User: What chemical problem does the ThiamineS protein of Dethiobacter alkaliphilus pose for a nanobody?

Target: MKVIRVFLHNFLDTYSGQGPETELEILDGWQVRDVLAAIGIEPEIIGVVLVNKKLADKDTEIKANDRVDLYPLFGGG

Starting nanobody: QVQLQESGGGLVQAGGSLRLSCAVSGITVSNYDVYWYRQAPGKQRELVAIIFSDGDTVYADSAKGRFTISRDNTKNTVYLQMDNLKPEDTAVYYCNAVNRYGGYWGQGTQVTVSS

Modelled complex:
């Protein structure tokens, strides 16, 4: 079973209806945008993605035991 | 009322340096994650650097090794030191302070790097 940890920062936990940390089962070949789809977050509201504490993007492939931190793109810009 | 005021932009030759400041009033800046973004004409706004409330930092690939984000809590100010500037760094630079409840933007400061 392939699992990652997903951390939702700032107001994302409230916006998504998820808690600030969740575990997610993944499939081979998943990218960050697949994680967003699985947890119900539109990619456009995400401003920053970290994978294993390194800056990444929505096309970054994820692997079992990865840590994904998600931060919002705050409006007004 | 909260204000973020960017300063320190200007015209500089390639290879030069600038230090941008984001002076913050109305909030305690160390309770926020502070982002520097930039936007060149006709391009999407892109992340440059982050300083998190706990002091950790993250840099976009375009900034690594050349730019340094820092915070002075006694001045309630976040800085972006930009070294070895290139023409592709030309943009309006914005600071953005975000916490659990929302966020605030500055009005931006222009950086122009001539070849």
């Amino acid at each position: 079973m392939k699992v990652i940890r997903v951390f939702l920062h700032n107001f994302l936990d409230t916006y998504s209806g998820q808690g600030p940390e969740t575990e997610l089962e993944i499939l081979d070949g998943w990218q960050v945008r697949d994680v967003l789809a699985a947890i119900g977050i539109e990619p456009e509201i995400i401003g920053v993605v970290l994978v294993n504490k390194k800056l990444a993007d929505k096309d970054t492939e994820i692997k079992a035991n990865d840590r994904v931190d998600l931060y919002p793109l705050f409006g007004g810009g | 009322q909260v204000q973020l005021q960017e300063s320190g932009g200007g015209l500089v030759q390639a290879g030069g340096s600038l230090r941008l400041s984001c002076a913050v009033s109305g909030i305690t800046v160390s309770n926020y994650d502070v982002y520097w973004y930039r936007q060149a004409p006709g391009k999407q706004r892109e992340l440059v650097a982050i300083i998190f409330s706990d002091g950790d930092t993250v840099y976009a690939d375009s900034a690594k090794g050349r730019f340094t984000i820092s915070r002075d809590n006694t001045k309630n100010t976040v800085y972006l030191q930009m070294d070895n500037l290139k023409p592709e760094d030309t943009a309006v630079y914005y600071c953005n302070a975000v916490n659990r409840y929302g966020g605030y933007w500055g009005q931006g400061t222009q950086v122009t790097v001539s070849s």

Expert: The site mixes aliphatic and aromatic side chains with polar groups and a glycine-rich tail, so a binder must cover greasy surface without stranding hydrogen-bonding groups. All structures and outcomes here are computed, and none has been checked by experiment. Numbering runs sequentially along each chain, without an antibody scheme, and every mutation is in the binder. The starting design has no reliably predicted binding position.

User: What happens with tyrosine 35 to methionine in CDR1, plus phenylalanine 52 to glutamine in CDR2?

Expert: The prediction is about level, so the start remains the current lead. Met35 rests against target Tyr71, while Gln52 only grazes target Leu50, Lys53 and Tyr71.

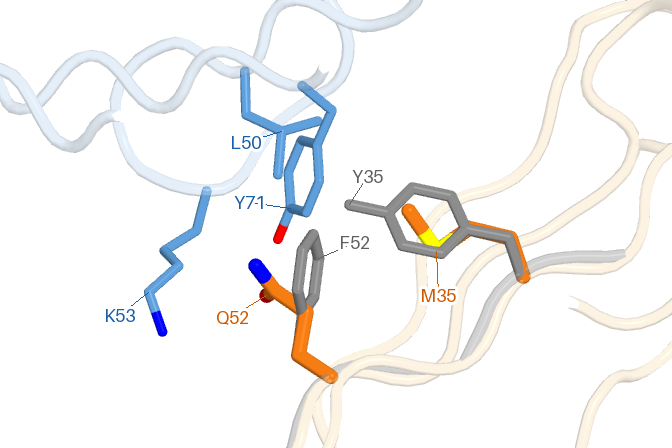
Tyrosine 35 to methionine and phenylalanine 52 to glutamine near target Leu50, Lys53 and Tyr71, with the old binder overlaid on the new pose (old side chains gray, new orange, target blue). Dashes in these pictures mark polar contacts in a single prediction; only those that persist from model to model count as bonds in the text.

User: And tyrosine 35 to arginine, with asparagine 96 to glycine in CDR3?

Expert: This variant comes out ahead in the prediction and becomes the current lead. Arg35 lies against target Val48 and hydrogen-bonds to the backbone of target Pro72, a plausible anchor for a long donor side chain. Gly96 makes no lasting contact, but the two mutations' contributions cannot be separated.

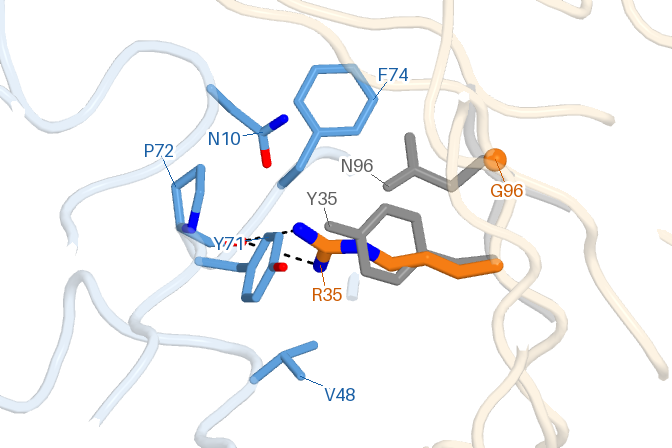
Tyrosine 35 to arginine and asparagine 96 to glycine, with target Val48, Pro72 and Phe74.

User: What about glycine 102 to asparagine in CDR3?

Expert: It falls behind. Gly102 brushes target Phe11, and with asparagine the model finds no convincing placement for the binder.

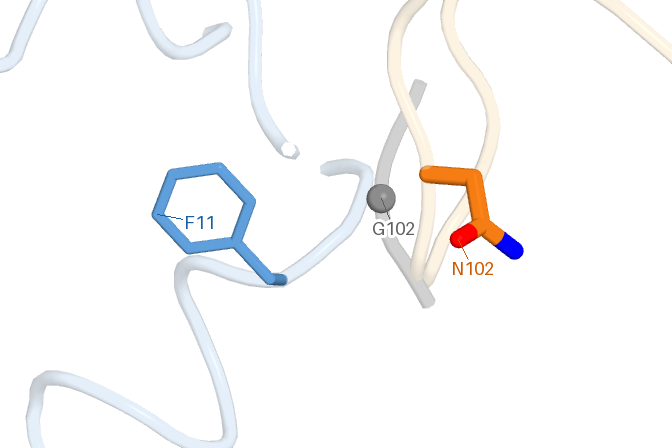
Glycine 102 to asparagine, with target Phe11.

User: And asparagine 99 to aspartate, in the same loop?

Expert: That also trails the current lead. Asn99 lightly touches target Asn10 and Phe11, and exchanging its amide for a charge leaves the docking uncertain.

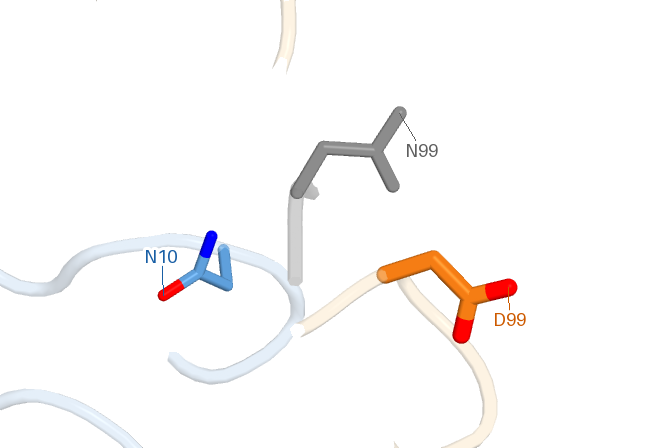
Asparagine 99 to aspartate, with target Asn10.

User: Suppose asparagine 99 to aspartate and glycine 102 to asparagine come together?

Expert: The pair comes out ahead, and both are carried forward. Asp99 forms a backbone hydrogen bond with target Asn10, and Asn102 skims target Phe74. Binder Arg100 gains hydrogen bonds to the backbone of target Asn10 and Phe11, and binder Tyr101 settles against that Phe11. Binder Asp33 loses its bond to target Asn10, and binder Val98 leaves target Asn10 and Phe11. Since each mutation alone does harm, they probably reposition the loop jointly.

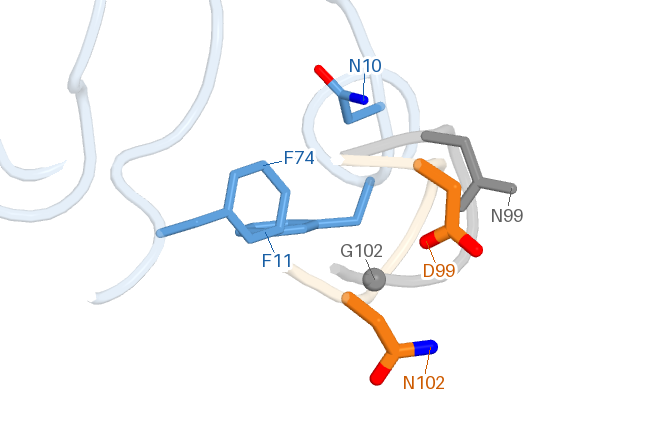
Asparagine 99 to aspartate and glycine 102 to asparagine, with target Asn10, Phe11 and Phe74.

User: How do phenylalanine 52 to tryptophan and valine 98 to leucine fare?

Expert: They land far behind. In the current lead, Phe52 sits against target Leu50 and Tyr71, and Val98 against target Phe74. The variant has no dependable pose, perhaps because one or both larger side chains crowd these contacts.

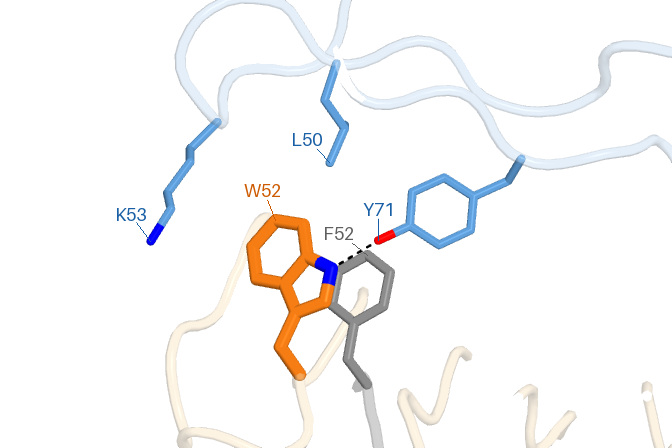
Phenylalanine 52 to tryptophan, with target Leu50, Lys53 and Tyr71.

User: What does arginine 100 to asparagine do?

Expert: It puts the design far behind. Arg100 touches target Asn10 and Phe11, hydrogen-bonds to both backbones and forms a salt bridge with target Asp13. Short, neutral Asn100 keeps only the Asn10 contact and the backbone bond to Phe11, and binder Tyr101 loses its hold on that ring. New contacts from binder Leu47 and Val58 to target Val48 and Leu55, respectively, evidently do not compensate.

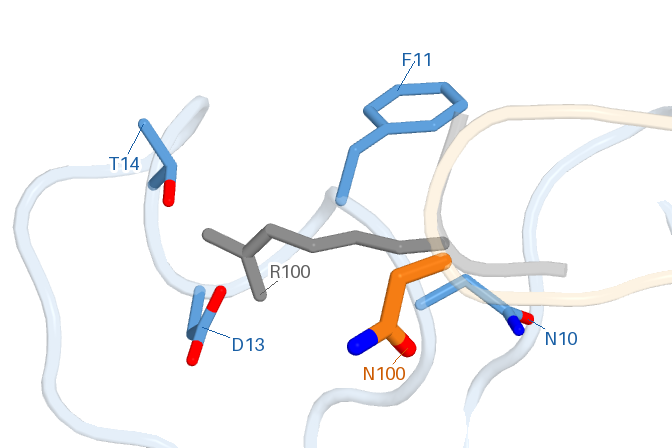
Arginine 100 to asparagine, with target Asn10, Phe11 and Asp13.

User: And phenylalanine 52 to tyrosine with glycine 103 to alanine?

Expert: The prediction places this far behind, with no settled pose. One mutation adds a hydroxyl to the ring against target Leu50 and Tyr71, and the other adds a methyl where Gly103 grazes target Phe74. Either could be poorly accommodated.

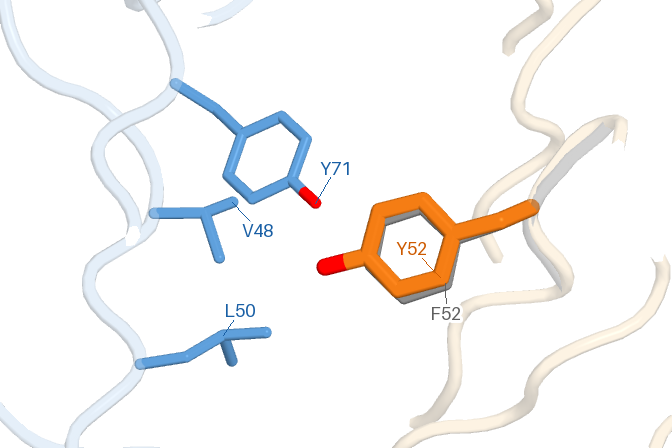
Phenylalanine 52 to tyrosine near target Val48, Leu50 and Tyr71, with the variant overlaid on the earlier pose.

User: What about aspartate 33 to asparagine with arginine 35 to tyrosine?

Expert: This one comes out behind. Position 33 skims target Tyr71 either way, but Tyr35 gives up the hydrogen bond to target Pro72 and only brushes target Val48 and Tyr71. That lost bond is the likelier cause.

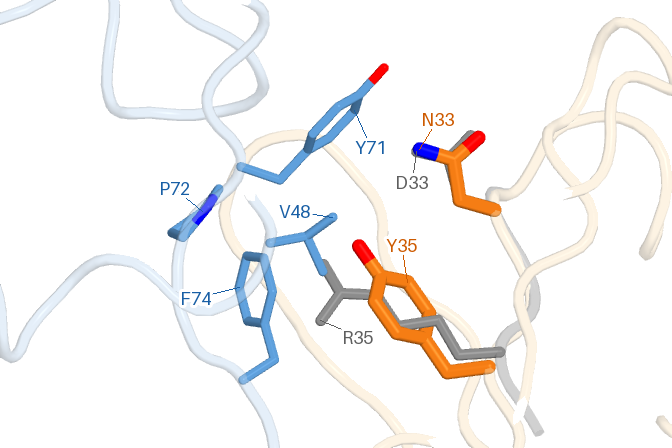
Aspartate 33 to asparagine and arginine 35 to tyrosine, with target Val48, Tyr71 and Pro72.

User: And valine 58 to tyrosine in CDR2, with valine 98 to tyrosine?

Expert: The variant drops far behind and no longer docks convincingly. The valines meet target Leu50 and Phe74, respectively, and a bulky ring may not fit in one or both places.

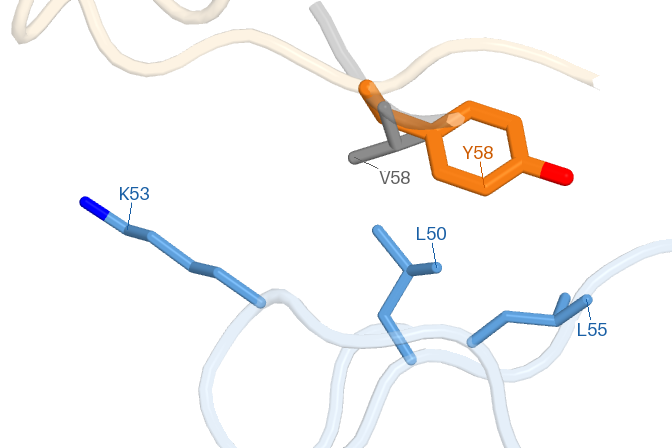
Valine 58 to tyrosine, with target Leu50, Lys53 and Leu55.

User: How does tyrosine 101 to arginine compare?

Expert: It finishes far behind. Tyr101 rests on target Phe11, whereas Arg101 merely grazes target Phe11 and Phe74. Binder Arg100 also loses its bond to the target Asn10 backbone, suggesting that the ring helps position its neighbor.

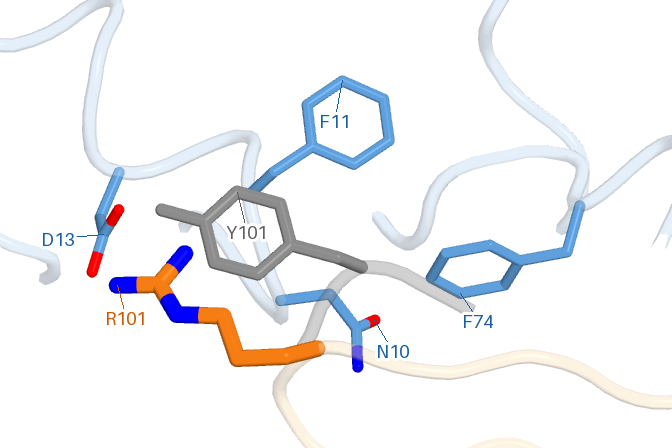
Tyrosine 101 to arginine, with target Asn10, Phe11 and Phe74.

User: What of phenylalanine 52 to serine plus arginine 100 to tryptophan?

Expert: Together they fall far behind, without a credible pose. Serine offers little surface to target Leu50 and Tyr71, and tryptophan cannot form a salt bridge with target Asp13. Either loss could matter.

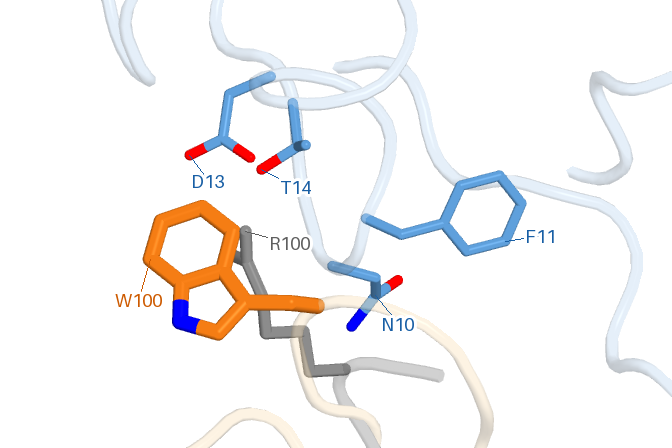
Arginine 100 to tryptophan, with target Asn10, Phe11 and Asp13.

User: And isoleucine 50 to leucine with valine 58 to arginine, both in CDR2?

Expert: These leave the design far behind, its placement unresolved. Binder Ile50 contacts target Val48, and binder Val58 contacts target Leu50. Altered branching or a charge on this greasy patch may be responsible.

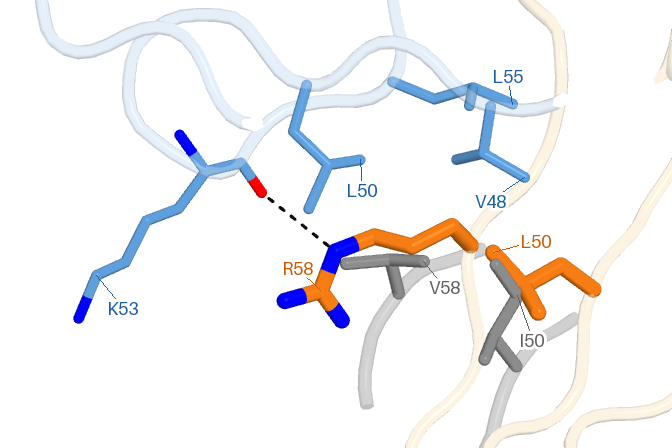
Isoleucine 50 to leucine and valine 58 to arginine, with target Val48, Leu50 and Leu55.

User: What happens with arginine 100 to leucine?

Expert: It comes out far behind, and no reliable pose remains. Leucine is hydrophobic like arginine's stem, but lacks the charged hydrogen-bonding tip, which appears to be what target Asn10 and Asp13 need.

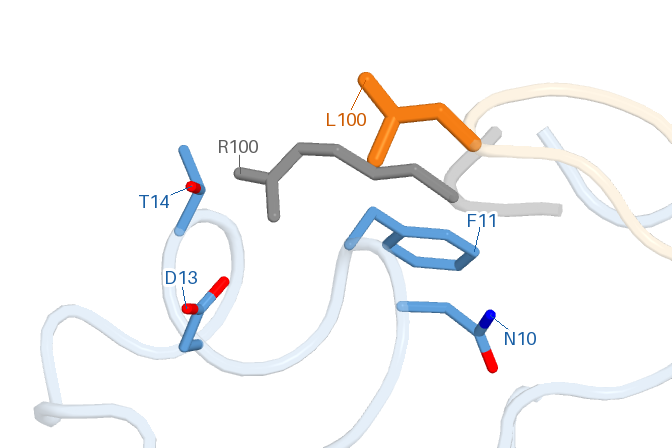
Arginine 100 to leucine, with target Asn10, Phe11 and Asp13.

User: And aspartate 99 to glutamate with arginine 100 to asparagine?

Expert: The prediction puts it behind. Glu99 only brushes target Asn10, losing the backbone bond, and Asn100 touches that residue without arginine's hydrogen bonds or salt bridge. The contacts do not explain why this costs less than Asn100 alone.

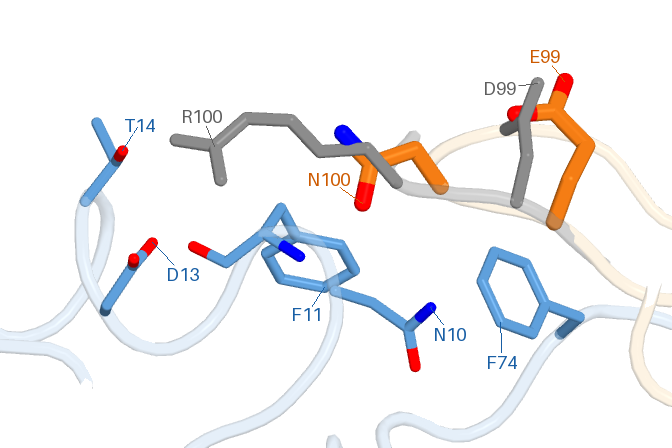
Aspartate 99 to glutamate and arginine 100 to asparagine, with target Asn10, Phe11 and Asp13.

User: What about tyrosine 101 to valine?

Expert: Valine comes out behind. It just reaches target Phe11 and Phe74, so a small hydrophobic group seems unable to replace the ring's broad contact with Phe11.

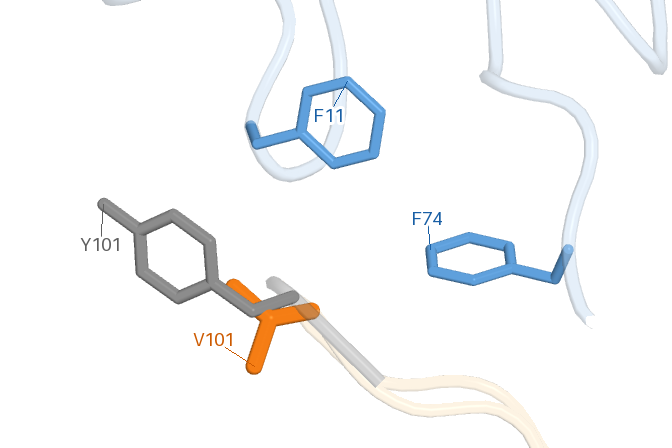
Tyrosine 101 to valine, with target Phe11 and Phe74.

User: And tyrosine 101 to tryptophan?

Expert: Tryptophan moves ahead in the prediction and joins the current lead. Like tyrosine, it lies against target Phe11. Its broader ring may cover that residue better, though the contact partner is unchanged.

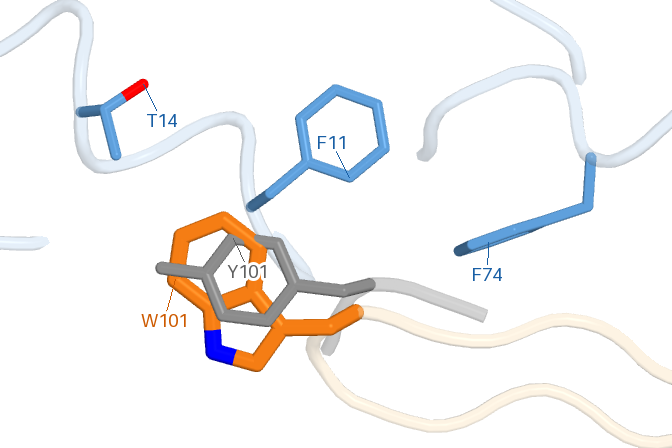
Tyrosine 101 to tryptophan, with target Phe11, Thr14 and Phe74.

User: How about asparagine 102 to aspartate with glycine 103 to serine?

Expert: That ends up far behind, with no trustworthy pose. Both original residues only skim target Phe74, so the added charge or lost glycine flexibility may act through the loop's shape.

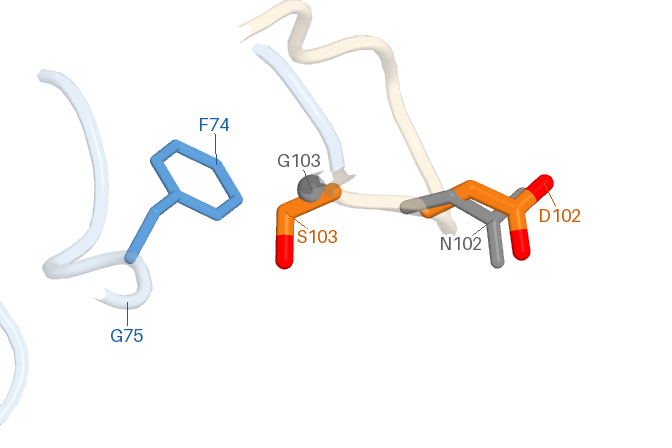
Asparagine 102 to aspartate and glycine 103 to serine, with target Phe74 and Gly75.

User: Which design is best overall?

Expert: The one carrying Arg35, Gly96, Asp99, Trp101 and Asn102. It comes out far ahead of the start, although its predicted interface is only moderately confident.

Its sequence: QVQLQESGGGLVQAGGSLRLSCAVSGITVSNYDVRWYRQAPGKQRELVAIIFSDGDTVYADSAKGRFTISRDNTKNTVYLQMDNLKPEDTAVYYCGAVDRWNGYWGQGTQVTVSS

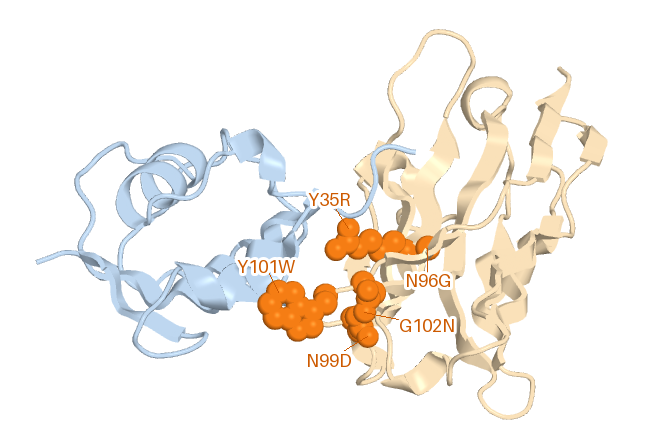
The whole final complex, target pale blue and binder pale orange, with side chains that differ from the start as orange spheres.

User: So what does this target want from a binder?

Expert: The predictions favor Arg100 engaging target Asn10, Phe11 and Asp13, beside a large aromatic residue at 101 covering Phe11. They favor Asp99 and Asn102 as a pair, and Arg35 donating a hydrogen bond to the target Pro72 backbone.

Hydrophobic contacts complete the modelled interface. Binder Leu47, Ile50, Phe52 and Val58 cover target Leu55, Val48, Leu50 and Tyr71. Binder Val98 and framework Trp105 meet target Phe74, with Trp105 also bonding to its backbone.

The predictions disfavor replacing Arg100 or removing the ring at 101. They also caution against extra bulk or polarity at 52, 58 and 98, and against replacing Gly103, though that evidence comes only from paired mutations.